Interviewer: What surface does this 76-residue minibinder cover on its target, a bacterial thioredoxin-dependent peroxiredoxin?

The target sequence is: MKAPDFTLTDQNGKEHSLSSYAGSWLLLYFYPKDNTPGCTKEACAFRDMWIEYKKRGINVVGISKDSIQSHKKFAEGYKLPFTLLSDPSGETIMAFSAWGDKKFMGKLITGILRKSYLINTNGDIVKEYPHVTPDTHAEEILRDFDAMQ

The starting binder is: GPEKLEVEPEELKEALEDVKYAIKHEDDISEEFRELYEELVEYVEEGGGELNFSDPEVREVFLRFRDHYKKWFLGQ

Folding the sequences together gives this model.
């Protein structure tokens, strides 16, 4: 299935689209909010495995509704070597179905979901991760990628 | 549904940890949200790790905290 298109700006003011990654593998992950324990754990896990992602030719890109300025502080504070994209309108989040119903402190609400998508060199989603566990997800993806080879 | 509050203890703990972290490392928390957090932490401590929703004051603080946390954490 073809990944939805997008055009978003990273923490350094650079614009990215799905076509920016054509010819490369892409791990696109959605997360709720910069500088919270779960989201920090997830980002740091990708950082800690960065060499293994580079060896396999997999680009890592995170998306949240946070501002460019928040992303820059987050990336610098934790020395994140990968791209964080700002989607303040939530348009890309919704296009990837990373916006949906969740239980939230005794109530069913609608909000951003912690989901990931592995996208091949042709822009096709080859694996969806609808329920991410922050501290083990980066390793999970590498195992899955290797099993596909 | 109506005013039924079924809150998982781990979910509440995670939300309190998120806000605690933000207060210590980030200044983008409104004074009202911070005050609600502090009040809720006191009620949780008094309740042995859980909230007493039979107390209308506890229930009111929780509902206001939940609204602030939702907007802040989920970008709404």

Designer: It mainly covers two patches. One is the target's stretch from Pro32 to Pro37. The other is a loop carrying Met105, with Phe104 and Ile109 on the flanking strands. The binder meets them mostly with its first and third helices. All the structures and binding effects here come from computation, not measurement.

Interviewer: Binder Gly75, in the tail, makes a backbone hydrogen bond to target Lys65. Is glycine 75 to threonine worth pursuing for binding?

Designer: No, it is predicted to bind worse, and the binder has no reliable placement. A branched side chain may resist a backbone shape that glycine adopts easily.

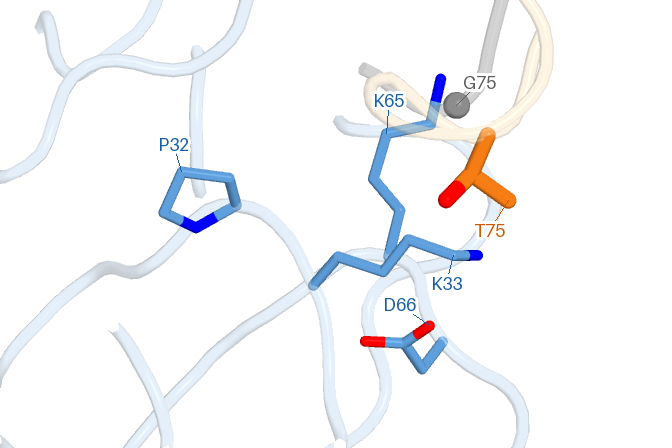
Glycine 75 to threonine near target Lys33 and Lys65, with the old residue gray, the new one orange and the target's residues blue. These views use one predicted model apiece and draw its polar contacts as dashes; the text goes by what most predictions agree on, which may be fewer bonds.

Interviewer: Binder Val7, in the opening loop, rests against target Met105. Assess whether valine 7 to tryptophan damages binding.

Designer: It does; predicted binding suffers. The complex becomes uncertain, so I can only infer that the indole is too bulky for this spot.

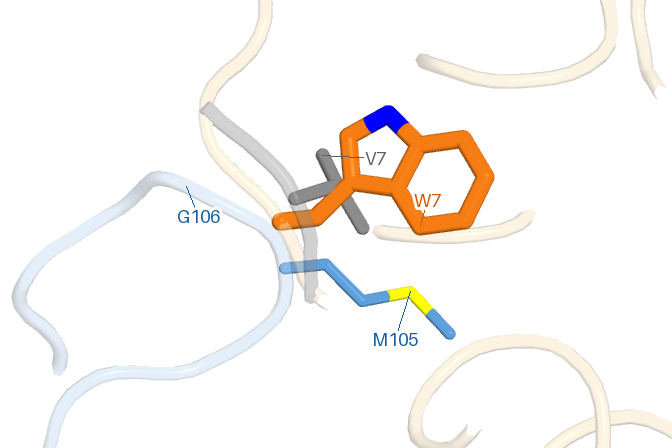
Valine 7 to tryptophan, with target Met105 and Gly106.

Interviewer: Asp18, on the binder's first helix, touches target Thr36 and Pro37. Is aspartate 18 to tyrosine expected to bind less well than the running best?

Designer: Yes, weaker binding is predicted, with no dependable arrangement to inspect. A large ring might fit poorly where the short acid sits.

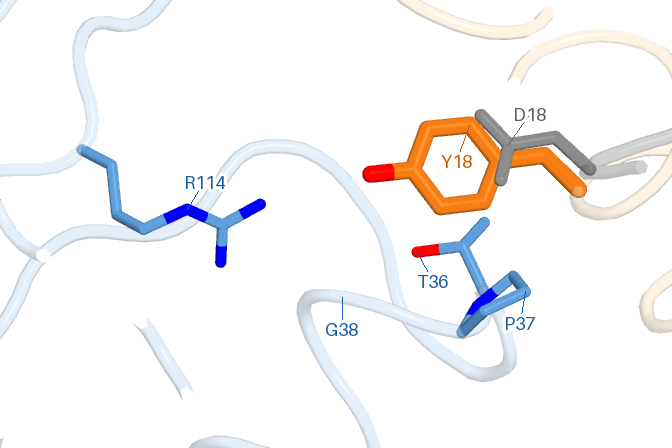
Aspartate 18 to tyrosine, with target Thr36, Pro37, Gly38 and Arg114.

Interviewer: Does aspartate 18 to valine, facing that same threonine and proline, reduce binding?

Designer: Yes, it reduces predicted binding, and the docking is again unclear. Since a small replacement also loses, the carboxylate's charge or polarity probably matters, though the contacts don't show why.

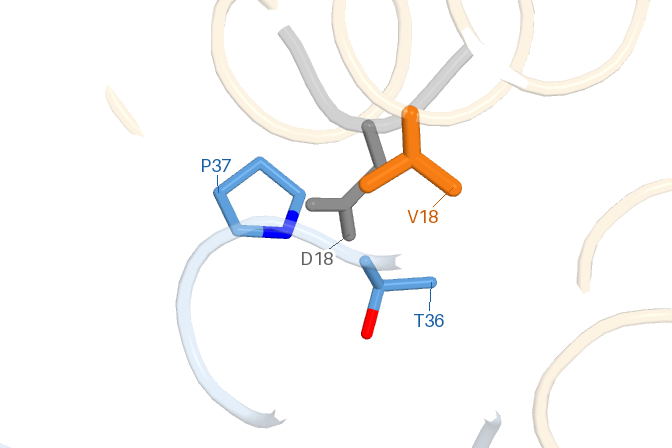
Aspartate 18 to valine, with target Thr36 and Pro37.

Interviewer: Trp72, on the binder's third helix, lies against target Lys33 and Thr36, with a backbone hydrogen bond to the lysine. Any binding benefit from tryptophan 72 to tyrosine?

Designer: None. It's a large predicted liability, leaving no trustworthy complex. The smaller ring presumably can't cover the surface that the indole does.

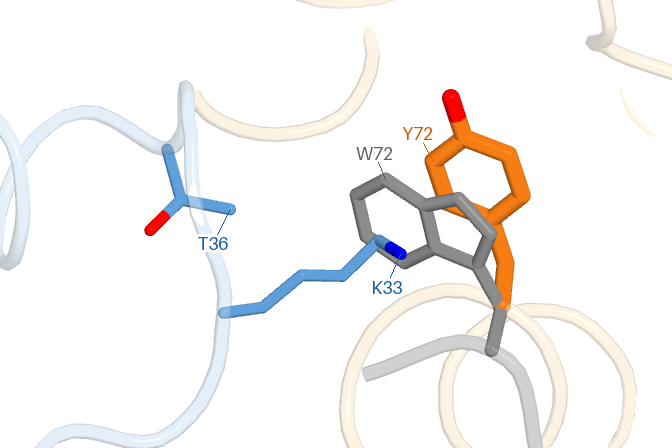
Tryptophan 72 to tyrosine, with target Lys33 and Thr36.

Interviewer: Binder Leu12, in the first helix, only grazes target Met105. Tag leucine 12 to methionine as better, worse or tie.

Designer: A predicted tie. The new methionine reaches target Met105, but binder Phe65 loses that contact and binder Glu11 leaves target Phe104. These shifts may cancel, and the starting design remains the running best.

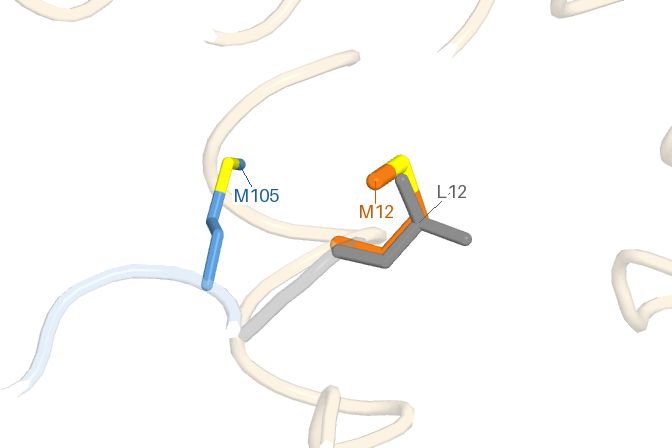
Leucine 12 to methionine, with target Met105.

Interviewer: Binder Phe62, in the third helix, presses on target Met105. Is phenylalanine 62 to tyrosine worth pursuing?

Designer: No, it is predicted to bind far worse, without a credible bound position. The added hydroxyl may be forced into greasy surroundings with no hydrogen-bond partner.

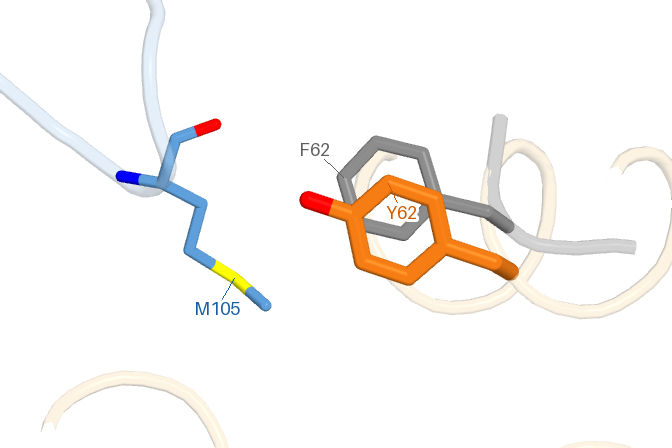
Phenylalanine 62 to tyrosine, with target Met105.

Interviewer: Binder Ala15 meets target Met105 from the first helix. Assess whether alanine 15 to glutamine damages binding.

Designer: It does; computed binding suffers badly, and the new contacts can't be established. A longer, polar side chain probably crowds the space that the methionine occupies.

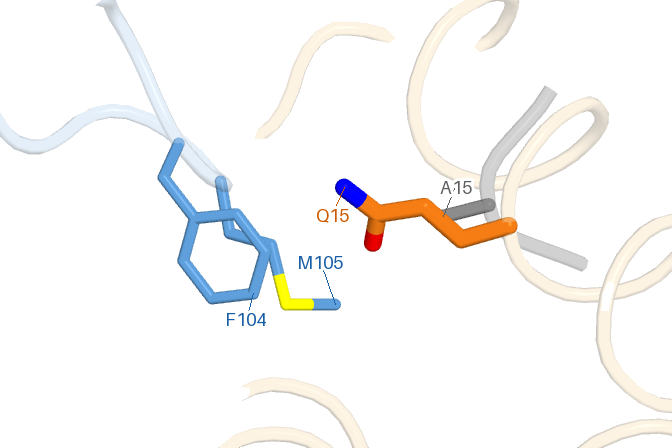
Alanine 15 to glutamine, with target Phe104 and Met105.

Interviewer: Binder Lys70, in the third helix, lies across target Phe104 and Ile109. Would lysine 70 to valine be expected to bind less well than the running best?

Designer: No; better binding is predicted, and this design becomes the running best. Valine keeps both contacts, and a compact, uncharged group likely suits those hydrophobic partners. Backbone hydrogen bonds appear from binder Glu6 to target Gly106 and from binder Leu74 to target Ile112. Packing also shifts: target Met105 gains binder Leu12 but loses binder Phe65 and Tyr69.

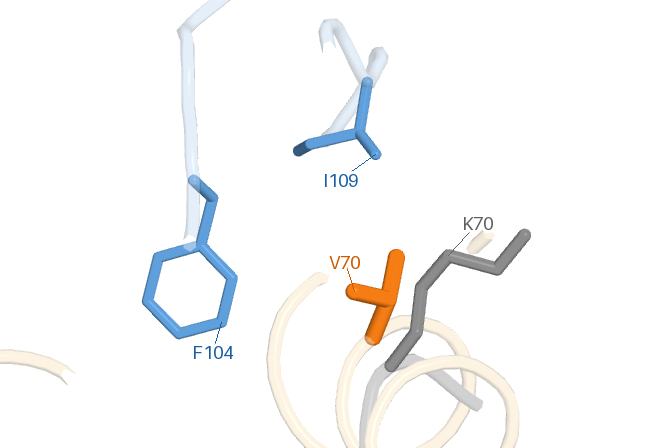
Lysine 70 to valine, with target Phe104 and Ile109.

Interviewer: Binder Arg66, on the same helix, touches target Met105, hydrogen-bonds to its backbone and lies against the similarly charged target Lys107. Does arginine 66 to leucine reduce binding?

Designer: No, predicted binding holds, though the mutation isn't kept. Leucine loses the hydrogen bond but touches both residues and adds target Phe104. Extra packing and relief from charge repulsion plausibly offset the loss.

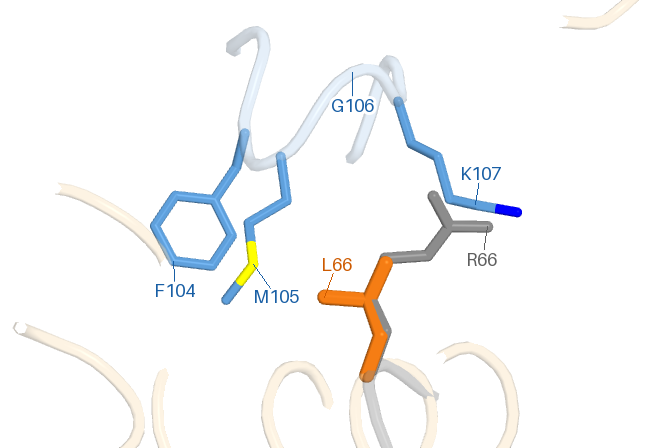
Arginine 66 to leucine, with target Phe104, Met105, Gly106 and Lys107.

Interviewer: Binder Leu74, at the end of the third helix, contacts target Ile109 and pairs backbones with target Ile112. Any binding benefit from leucine 74 to tyrosine?

Designer: Yes, a predicted benefit, so it joins Val70 in the running best. Tyrosine retains both interactions, packs against target Lys102 and Phe104, and hydrogen-bonds to that lysine. Its longer reach and polar tip seem to outweigh losing the bond between binder Gly75 and target Lys65.

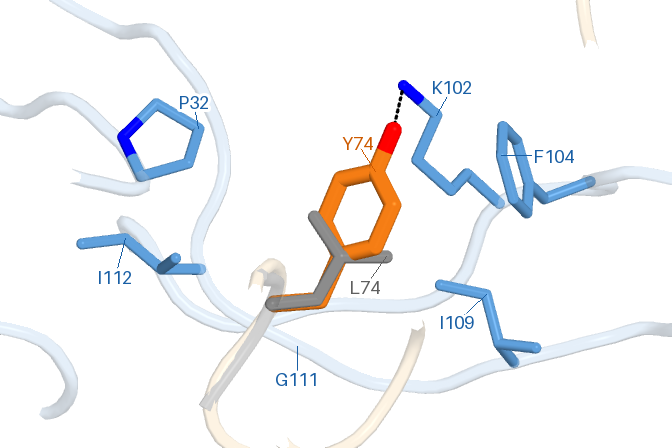
Leucine 74 to tyrosine, with target Lys102, Phe104, Ile109 and Ile112.

Interviewer: Binder Lys4, in the opening loop, has no lasting contact with the target. Is lysine 4 to aspartate better, worse or a tie?

Designer: A tie in the predictions, and it isn't adopted. Aspartate finds no steady partner either, which is probably why reversing the charge matters so little.

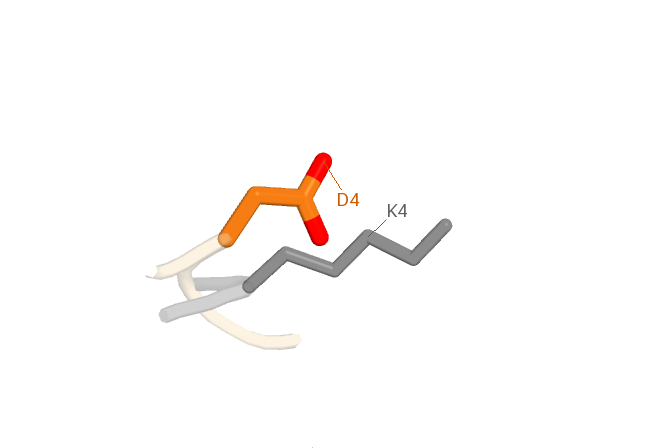
Lysine 4 to aspartate, with no target residue near enough to draw.

Interviewer: Binder Phe73, in the third helix, sits against target Pro32, Lys33 and Thr36. Is phenylalanine 73 to serine worth pursuing?

Designer: No, it is expected to bind far worse. Serine merely brushes the proline and lysine, and binder Tyr21 loses contact with target Thr36 and Pro37. Removing the ring appears to loosen this whole patch.

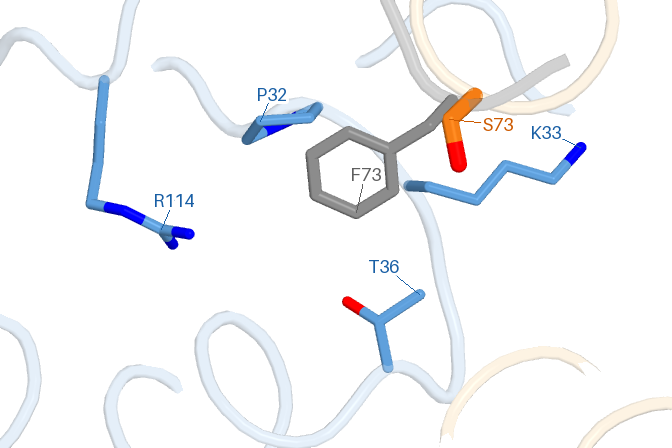
Phenylalanine 73 to serine, with target Pro32, Lys33, Thr36 and Arg114.

Interviewer: Return to binder Phe62, against target Met105. Assess whether phenylalanine 62 to glutamate damages binding.

Designer: It does; modelled binding suffers. Glutamate hardly reaches the methionine, and binder Ala15 loses its contact there too. Together with the tyrosine result, this suggests the position needs a nonpolar side chain.

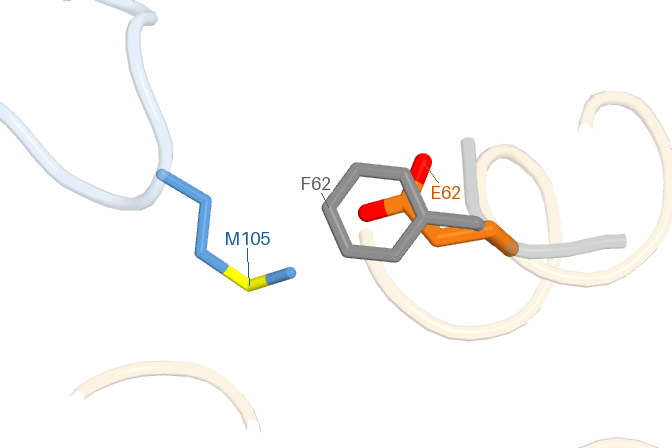
Phenylalanine 62 to glutamate, with target Met105.

Interviewer: Binder Arg66 still engages target Met105 and Lys107. Is arginine 66 to lysine expected to bind less well than the running best?

Designer: Yes, weaker binding is predicted. Lysine touches target Met105 without the hydrogen bond, binder Val7 and Ala15 lose that methionine, and binder Asp67 loses its salt bridge to target Lys107. Unlike leucine, lysine adds no packing to compensate, which may explain the difference.

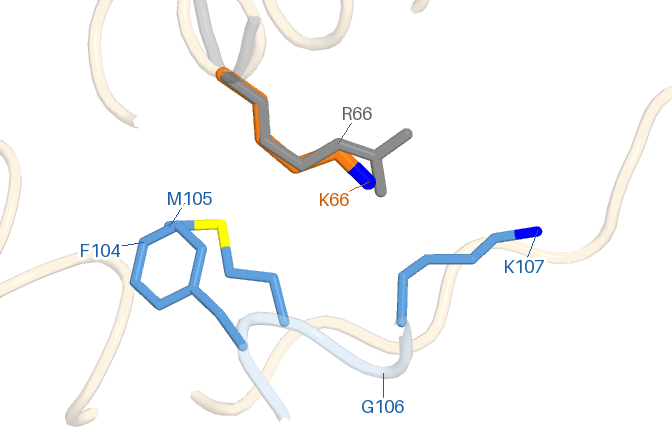
Arginine 66 to lysine, with target Phe104, Met105, Gly106 and Lys107.

Interviewer: In the running best, binder Asp67 makes that salt bridge from the third helix. Does aspartate 67 to tryptophan reduce binding?

Designer: No, computed binding holds. Tryptophan makes no persistent target contact, so the bridge seems dispensable by itself. With nothing gained, aspartate stays.

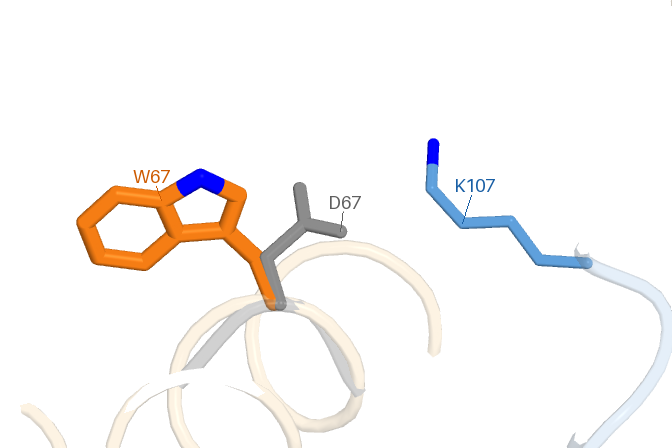
Aspartate 67 to tryptophan, with target Lys107.

Interviewer: Any binding benefit from phenylalanine 73 to tyrosine, where the binder's ring covers target Pro32, Lys33 and Thr36?

Designer: No predicted benefit and no harm, so phenylalanine stays. Tyrosine preserves the packing and adds a hydrogen bond to target Arg114, which may only repay the cost of taking its hydroxyl out of water.

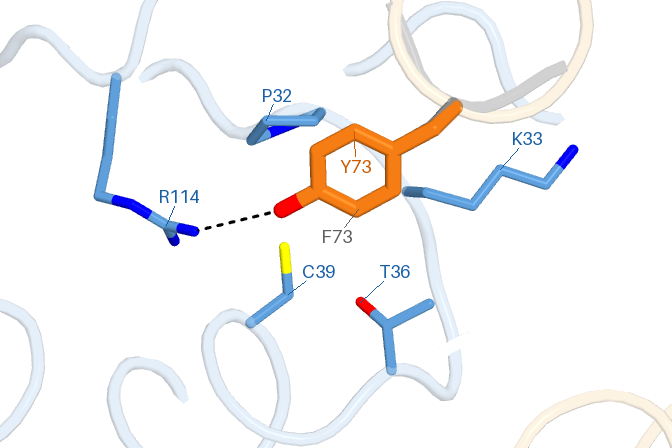
Phenylalanine 73 to tyrosine, with target Pro32, Lys33, Thr36 and Arg114.

Interviewer: Binder Tyr21, in the first helix, touches target Asn35, Thr36 and Pro37 and hydrogen-bonds to target Tyr78. Tag tyrosine 21 to valine as better, worse or tie.

Designer: Better, by prediction, and it enters the running best. Valine keeps only target Pro37, while binder Ala15 loses target Met105, so the contacts don't explain the gain. Perhaps a smaller side chain lets the helix settle more comfortably.

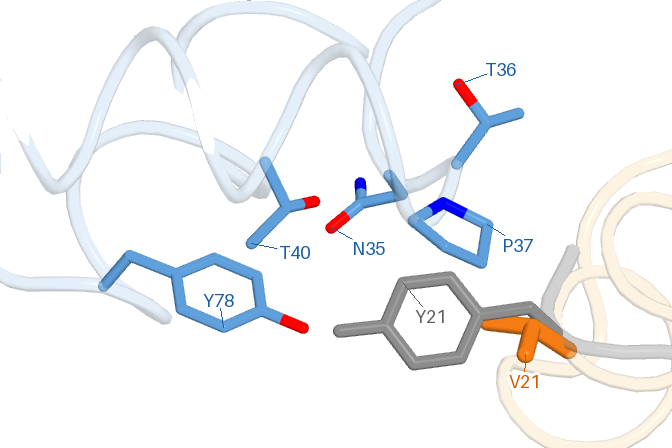
Tyrosine 21 to valine, with target Asn35, Thr36, Pro37 and Tyr78.

Interviewer: With Val21 in place, binder Phe73 still covers target Pro32, Lys33 and Thr36. Is phenylalanine 73 to tyrosine worth pursuing now?

Designer: Not for binding; the prediction is about the same, and the mutation is left out. The hydrogen bond to target Arg114 forms again, and binder Asp28 gains a salt bridge to target Lys33. The ring's packing still seems to be what counts.

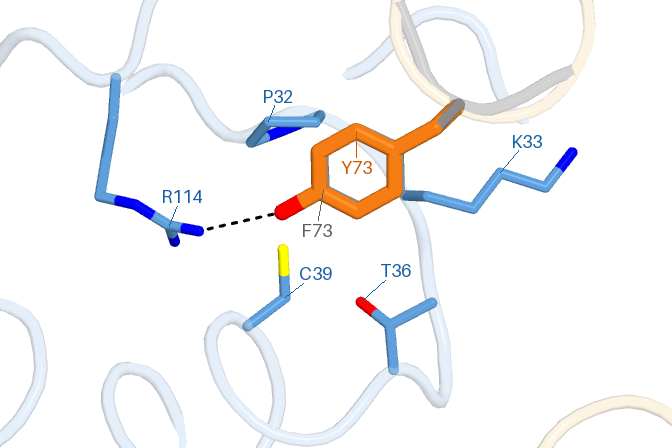
Phenylalanine 73 to tyrosine in the Val21 binder, with target Pro32, Lys33, Thr36 and Arg114.

Interviewer: Which design is best overall?

Designer: The one combining lysine 70 to valine, leucine 74 to tyrosine and tyrosine 21 to valine. It is predicted to bind far better than the start, and its interface is modelled with confidence.

Its sequence is: GPEKLEVEPEELKEALEDVKVAIKHEDDISEEFRELYEELVEYVEEGGGELNFSDPEVREVFLRFRDHYVKWFYGQ

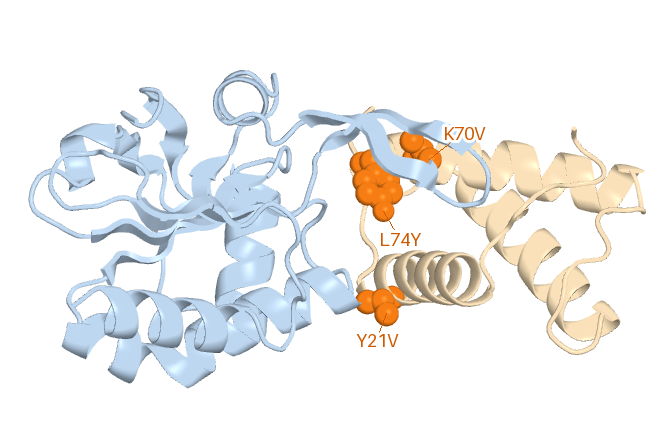
The whole final complex, with the target pale blue, the binder pale orange and the binder's changed side chains, Val21, Val70 and Tyr74, as orange spheres.

Interviewer: What does this target want from a binder?

Designer: The predictions favor a close, nonpolar fit around target Met105, with binder Phe62, a modest Val7 and a small Ala15 nearby. Binder position 66 can offer arginine's hydrogen bond or leucine's packing. Against target Phe104 and Ile109, they favor a compact hydrophobe at binder position 70 and a tyrosine at 74 that reaches target Lys102.

On the patch from target Pro32 to Pro37, they favor a binder with tryptophan at 72, an aromatic ring at 73, aspartate at 18 and valine over tyrosine at 21.

They argue against adding bulk at binder positions 7 and 15, putting polar groups at 62 or lysine at 66, shrinking the aromatics at 72 and 73, or swapping Gly75 for threonine. An extra hydrogen bond or salt bridge alone is no assurance of better predicted binding.